Client: My target is translation initiation factor IF-3 from Actinomycetes: MEVAPKAKPPVCKIMDYGKYRYEQDQKARAARRNQQQTVVKEQKFRPKIDDHDYETKKGNVVRFLEKGSKVKVTIMFRGREQSRPELGLNMLARLADDVADVGTVQSKPKQDGRNMTMVLGPIRKGKK

My starting nanobody is: EVQLVESGGGLVQAGGSLRLSCVASGITKTRNFLAWYRQPPGNERDWVATIIGQDLVYADSVKGRFTVSRDNAKNTLYLQMNSLEPEDTATYYCWDTRNEIWGQGTLVTVSS

Predicted complex (target, then binder):
């Protein structure tokens, strides 16, 4: 029930009664979308990733952050890895440090079943 | 070469507190890489806490009792342990995730 108080978007012109209800529904959708004006990219990792694959995916994360996108970083667990959150946390910590010049943690790591997710946001445009 | 040295362990009564330190030396960026683990006698190492960016993440067994902090100028990671229980008895290690290096550990014994 933790729905943030909504800034309601501008209301379109009012129509008849049936279309008015439809517009209310569209207004609710628009309000939710306004919370996500920034492009959000996703980059997926395994907890035990080799260095070449890591560097490739980190490169993508850096490019997204430099272009002003948020990055949803998803660790995908297999089998028993789900019961060992530190496997994902260690990877996320490495990434957060490696990209600290261009991004910052906006949503801390949270695990939901097979996935652990962290959100990185950009710090500055064009900073190198 | 990166080296990690833990200190601050000892014998403490249940309900007591200890503060552990982990000093990192060598050329390293340690502000986002260090974690605390512990190894109870006769058991495997268990994860305790990790710093990720500005955020702190704890194992459920220590939430509310343990606090991690760091001093980047000193390359030091701290673990403040309060309300200690006999089950917290273990050798405590810091772990450098980037270099995959363990420290030598510091023994904490919590007596009843």
């Amino acid at each position: 029930m933790e729905v943030a108080p909504k800034a309601k978007p501008p209301v379109c012109k009012i129509m008849d009664y049936g279309k008015y209800r439809y517009e209310q529904d569209q207004k609710a959708r628009a309000a939710r979308r306004n919370q996500q004006q920034t492009v959000v990219k996703e980059q997926k990792f395994r907890p035990k990733i080799d260095d070449h694959d890591y560097e490739t995916k980190k490169g993508n994360v850096v490019r997204f952050l430099e272009k002003g996108s948020k990055v949803k970083v998803t660790i995908m667990f297999r089998g028993r890895e789900q019961s060992r959150p530190e496997l994902g946390l260690n990877m996320l910590a490495r990434l957060a440090d490696d990209v600290a010049d261009v991004g910052t943690v906006q949503s801390k790591p949270k695990q939901d079943g097979r996935n652990m997710t962290m959100v990185l946001g950009p710090i500055r445009k064009g900073k190198k | 070469e990166v080296q990690l040295v833990e200190s601050g362990g000892g014998l403490v009564q249940a309900g007591g507190s200890l503060r552990l330190s982990c000093v990192a030396s060598g050329i390293t960026k340690t502000r986002n890489f260090l974690a605390w683990y512990r190894q109870p006698p006769g058991n495997e190492r268990d994860w305790v806490a990790t710093i990720i960016g500005q955020d702190l993440v704890y194992a459920d067994s220590v939430k509310g009792r343990f606090t991690v902090s760091r001093d980047n100028a000193k390359n030091t990671l701290y673990l403040q342990m309060n309300s200690l229980e006999p089950e917290d008895t273990a050798t405590y290690y810091c772990w450098d995730t980037r270099n995959e290096i363990w420290g030598q550990g510091t023994l904490v014994t919590v007596s009843s």

How does it sit?

Consultant: All structures and outcomes here are computed predictions, so real binding may differ. Numbering runs sequentially along each chain. The binder lies along a target helix, with framework Trp47 against target Pro85, Glu86 and Leu89, and framework Tyr37 hydrogen-bonded to target Asn90. CDR2 covers a hydrophobic patch and a neighbouring loop, while CDR1 and CDR3 arginines pair with the helix's aspartates.

Client: What about binder Phe33 to Trp, Thr50 to Gly and Trp95 to His? Phe33 rests on target Asp97, the others graze target Asn90, and Thr50 also brushes target Ala93.

Consultant: This candidate is expected to reduce affinity. Trp33 adds a hydrogen bond to target Asp97, but Gly50 and His95 make no lasting contact, perhaps leaving the helix less supported.

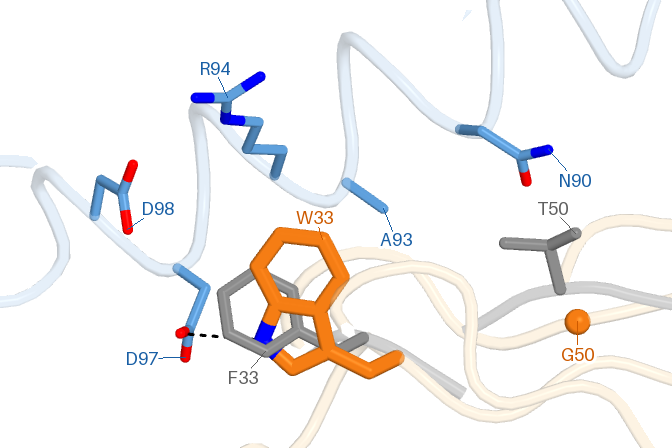
Phe33 to Trp and Thr50 to Gly near target Asn90 and Asp97, with old side chains gray, new ones orange and target residues blue. Here and below, any dashes link polar atoms that lie close in one sampled model; a bond that most other predictions lack is treated as absent in the text.

Client: And Phe33 to Gln alone, replacing that ring against target Asp97?

Consultant: Predicted affinity is essentially unchanged, so the start remains the baseline. Gln33 only skims that aspartate, suggesting the ring contributes little here.

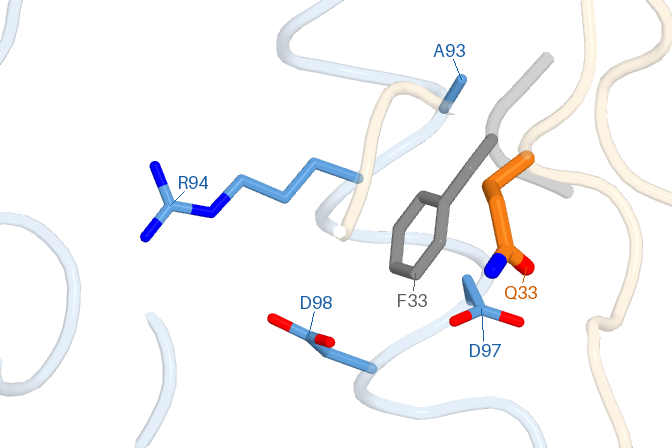
Phe33 to Gln near target Ala93 and Asp97.

Client: Binder Asp55 leans on target Lys108. What about Asp55 to Pro?

Consultant: A large predicted loss, with no reliable placement of the binder. Proline may restrict the backbone in a way CDR2 cannot accommodate.

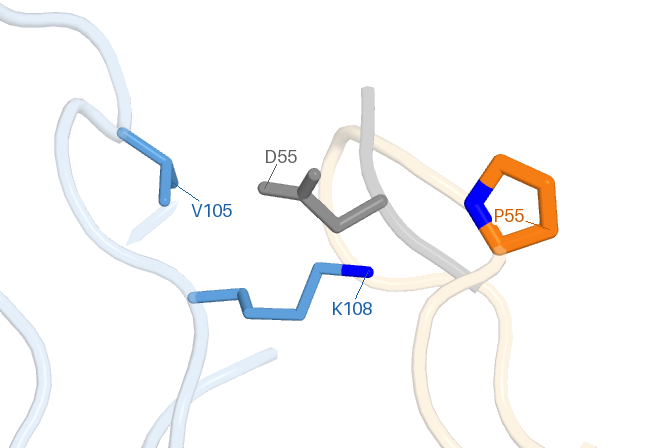
Asp55 to Pro, laid onto the earlier pose, near target Val105 and Lys108.

Client: Binder Arg31 to Asn, Thr97 to Asn and Arg98 to Thr? Both arginines form salt bridges with target Asp97, Arg98 also with target Asp98, and Thr97 grazes target Asn90.

Consultant: That is expected to reduce affinity sharply. No dependable pose emerges. Removing charge pairing is a plausible cause, though no swap is isolated.

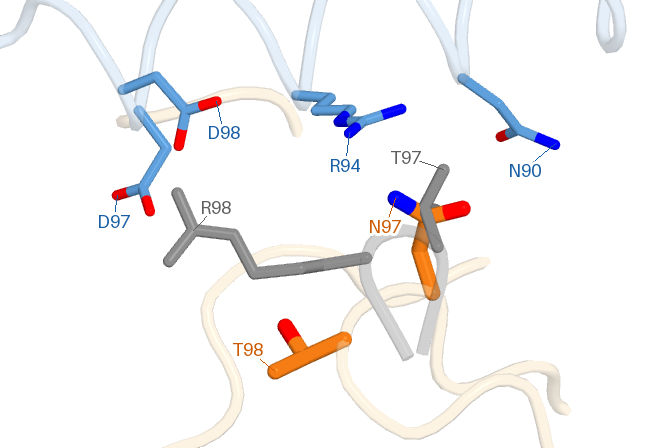
Thr97 to Asn and Arg98 to Thr near target Asn90, Asp97 and Asp98.

Client: Binder Ile52 to Met? The isoleucine nestles among target Leu89, Leu92, Ala93 and Pro109.

Consultant: A loss is predicted, and the pose becomes uncertain. Flexible methionine may fill this hydrophobic patch less firmly.

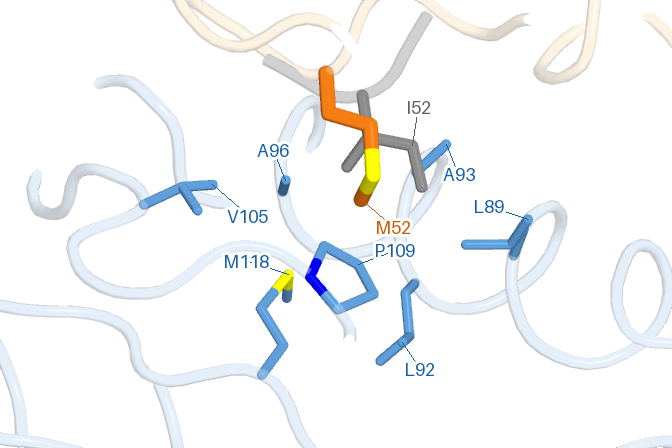
Ile52 to Met near target Leu89, Leu92, Ala93 and Pro109.

Client: Binder Phe33 to Met, Val57 to Ile and Arg98 to Glu? Phe33 meets target Asp97, Val57 meets target Leu89, and Arg98 pairs with target Asp97 and Asp98.

Consultant: The predicted loss is large, without a trustworthy pose. The aspartates would likely repel glutamate, though the other swaps may contribute.

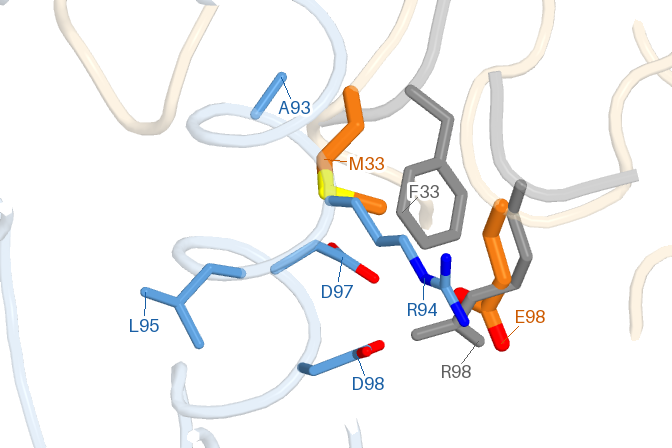
Phe33 to Met and Arg98 to Glu near target Asp97 and Asp98.

Client: What about binder Asp55 to Trp, at the contact with target Lys108?

Consultant: It is expected to enhance affinity greatly, and becomes the baseline. Trp55 spreads across target Val105, Gln106, Ser107 and Lys108, probably burying surface that aspartate cannot. Binder Thr50 and Ile52 gain contacts with target Leu89 and Val105 respectively, and binder Leu56 gains a backbone hydrogen bond to target Lys108.

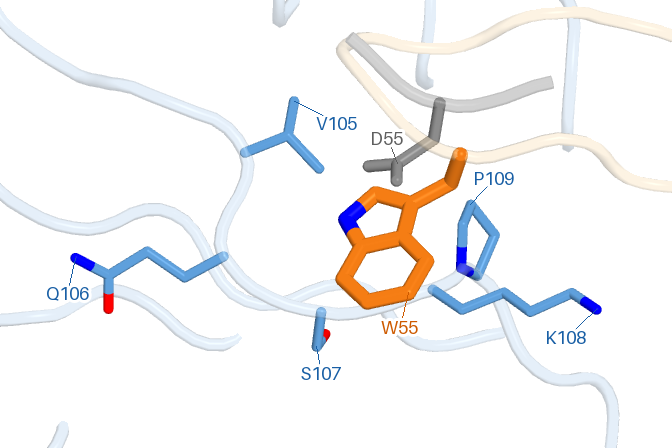
Asp55 to Trp beside target Val105 through Pro109.

Client: Binder Gly53 to Leu, Leu56 to Pro and Thr97 to Asp? Gly53 brushes target Val105, Leu56 makes that backbone bond, and Thr97 touches target Asn90 and Ala93.

Consultant: A predicted gain, so all three carry forward. The pose shifts: Leu53 covers target Ala96, Asp97 and Val105, while binder Asp97 touches target Asn90 and forms a salt bridge with target Arg94. These additions may outweigh the contacts lost at binder positions 56 and 33.

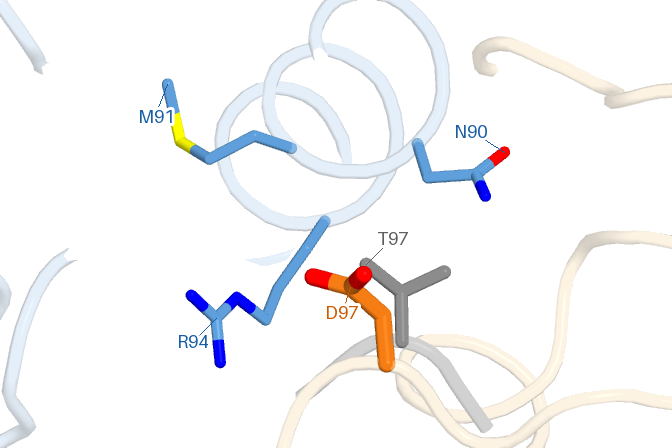
Thr97 to Asp near target Asn90 and Arg94, with the old binder laid onto the new pose.

Client: Binder Trp55 to Phe and Pro56 to Arg? Trp55 lies on target Val105 and Lys108, while Pro56 has no stable partner.

Consultant: Together they bring a large predicted loss. Phe55 keeps the same partners and Arg56 finds none, so the contacts don't explain it.

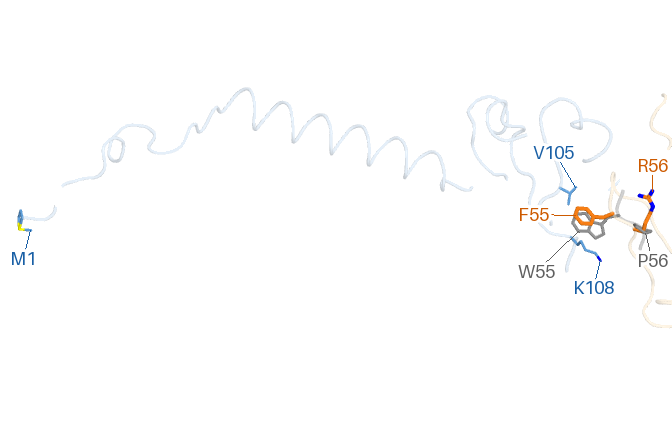
Trp55 to Phe and Pro56 to Arg near target Val105 and Lys108.

Client: Binder Leu53 to Arg, where leucine covers target Ala96, Asp97 and Val105?

Consultant: This is expected to reduce affinity substantially. Arg53 hydrogen-bonds to the backbone of target Ala96 and Gly103 and touches target Ala96, Ala100 and Val105. Those bonds may not repay the cost of putting a charge against nonpolar side chains.

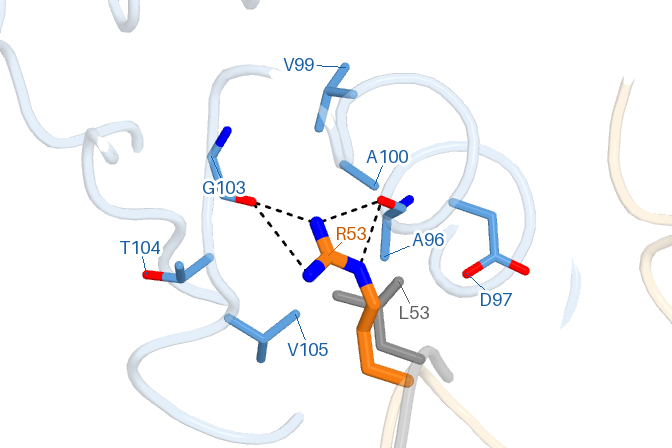
Leu53 to Arg near target Ala96, Ala100, Gly103 and Val105.

Client: Binder Ile51 to Arg? The isoleucine hardly reaches target Ala93.

Consultant: A large loss is predicted. Arg51 is equally peripheral, but binder Arg70 loses a salt bridge to target Asp97, and binder Leu34 and Arg98 lose touch with target Ala93 and Arg94 respectively. The effect looks indirect, perhaps through altered loop support.

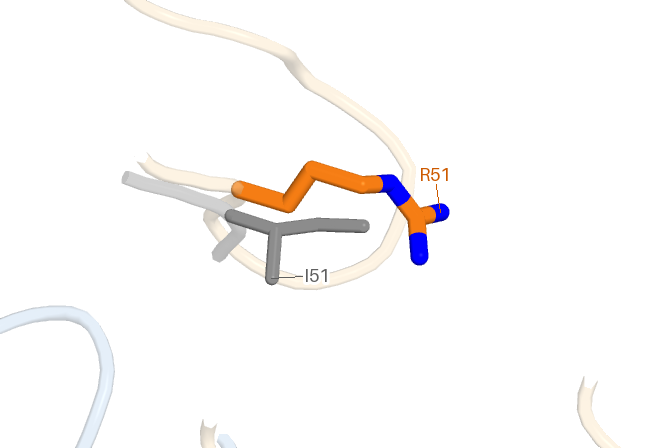
Ile51 to Arg, with no target residue close enough to draw.

Client: Binder Ile52 to Tyr and Pro56 to Phe? Ile52 now meets target Leu92, Ala93 and Pro109, and Pro56 remains unengaged.

Consultant: The pair is expected to reduce affinity markedly, and no convincing pose results. Tyrosine's hydroxyl may suit the hydrophobic patch poorly, or replacing proline may reshape the loop.

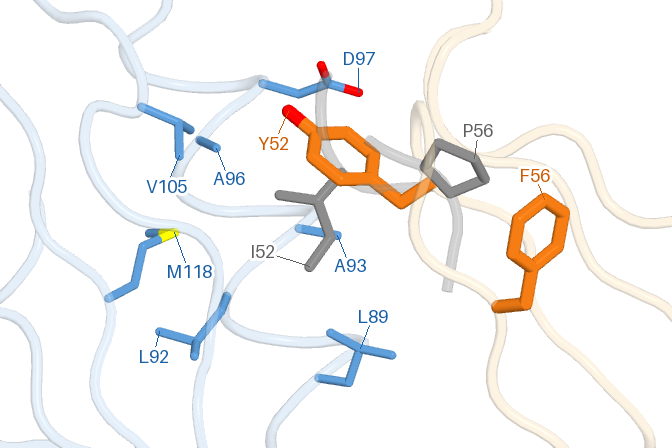
Ile52 to Tyr and Pro56 to Phe near target Leu92, Ala93 and Met118.

Client: Binder Phe33 to Tyr, Val57 to Ile and Asp97 to Ile? Phe33 currently lacks a regular partner, Val57 touches target Leu89, and binder Asp97 meets target Asn90 and Arg94.

Consultant: A predicted gain makes this the baseline. In a shifted pose, Tyr33 rests on target Ala93, Ala96 and Asp97, Ile57 on target Leu89 and Pro109, and Ile97 on target Asn90 and Ala93. Broader packing seems to compensate for losing the salt bridge to target Arg94 and binder Tyr37's hydrogen bond.

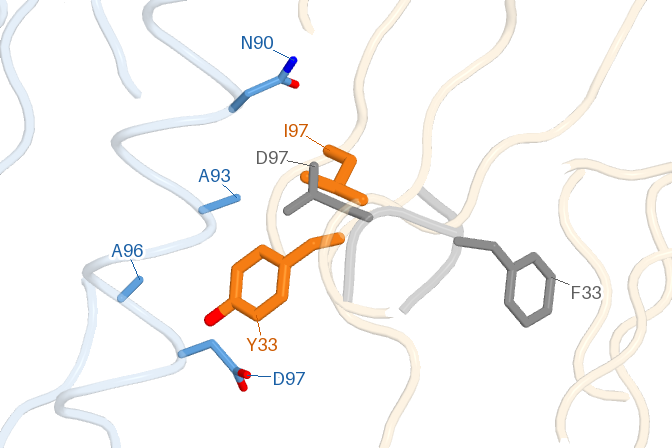
Asp97 to Ile and Phe33 to Tyr near target Asn90, Ala93 and Asp97, with the old binder laid onto the new pose.

Client: Binder Thr30 to Gly and Ile52 to Phe? Thr30 makes no persistent contact, and Ile52 now rests on target Leu89.

Consultant: These are expected to enhance affinity, and both stay. Phe52 reaches target Leu92, Ala93, Val105, Pro109 and Met118, while Gly30 remains unengaged. A ring filling the space between helix and strands is a plausible explanation, although the swaps aren't separated.

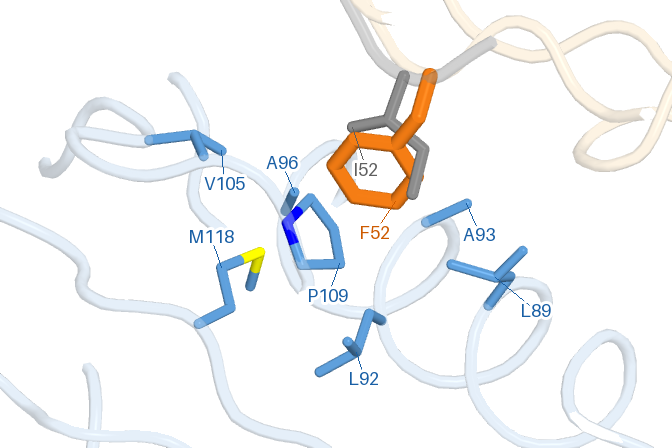
Ile52 to Phe among target Leu92, Ala93, Val105, Pro109 and Met118.

Client: Binder Thr50 to Phe, Leu53 to Val and Arg98 to Tyr? Thr50 touches target Leu89, Leu53 touches target Val105, and Arg98 pairs with target Asp97 and Asp98.

Consultant: That gives a large predicted loss. Phe50 and Val53 keep those partners, while Tyr98 lies against target Arg94 and Asp97 and hydrogen-bonds to target Asp98. The missing salt bridges may matter, as may the size changes elsewhere.

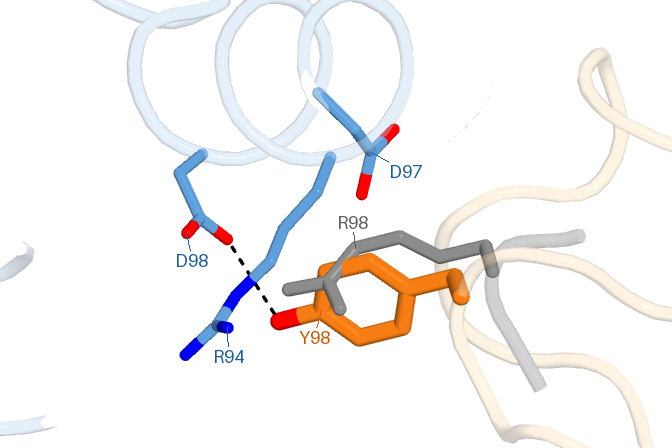
Arg98 to Tyr near target Arg94, Asp97 and Asp98.

Client: Binder Phe52 to Leu, Trp95 to Arg and Ile97 to Asp? Phe52 fills that hydrophobic patch, and the others touch target Asn90.

Consultant: This candidate is expected to reduce affinity greatly. Leu52 meets target Leu89, Ala93 and Pro109 but misses Leu92, Val105 and Met118. Binder Arg95 disengages, while binder Asp97 still touches target Asn90. Thinner packing may be responsible.

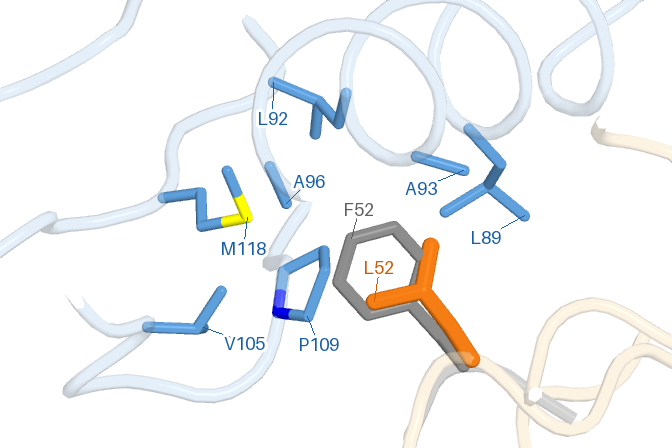
Phe52 to Leu near target Leu89, Ala93, Pro109 and Met118.

Client: Which design comes out best?

Consultant: The baseline carrying Gly30, Tyr33, Phe52, Leu53, Trp55, Pro56, Ile57 and Ile97, with a confidently modelled interface and a large predicted gain over the start: EVQLVESGGGLVQAGGSLRLSCVASGITKGRNYLAWYRQPPGNERDWVATIFLQWPIYADSVKGRFTVSRDNAKNTLYLQMNSLEPEDTATYYCWDIRNEIWGQGTLVTVSS

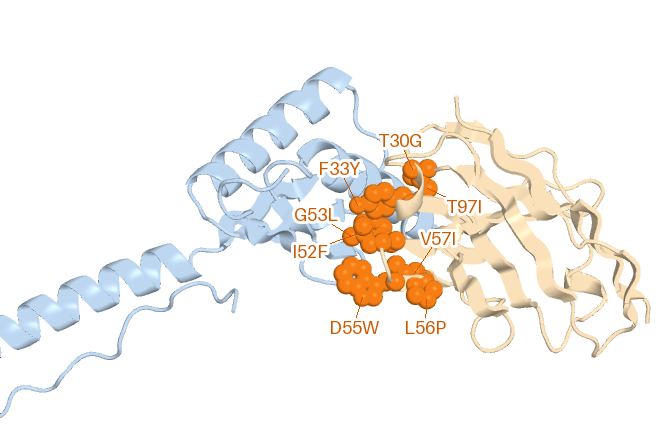
The whole final complex, with the target pale blue, the binder pale orange and side chains that differ from the start as orange spheres.

Client: So what does this target want?

Consultant: The predictions favor a hydrophobic CDR2: Phe52 between the target's helix and strands, Leu53 on target Val105, Trp55 across target Val105 and Lys108, and Ile57 on target Leu89 and Pro109. Only Trp55 has its predicted gain isolated. Along the helix, they favor packing from binder Tyr33, Trp47, Thr50, Trp95 and Ile97, plus a positive Arg98 facing target Asp97 and Asp98. They disfavor arginine at binder positions 51 and 53, methionine at 52 and proline at 55. Every candidate replacing Arg98 also shows a large predicted loss, though always alongside other swaps.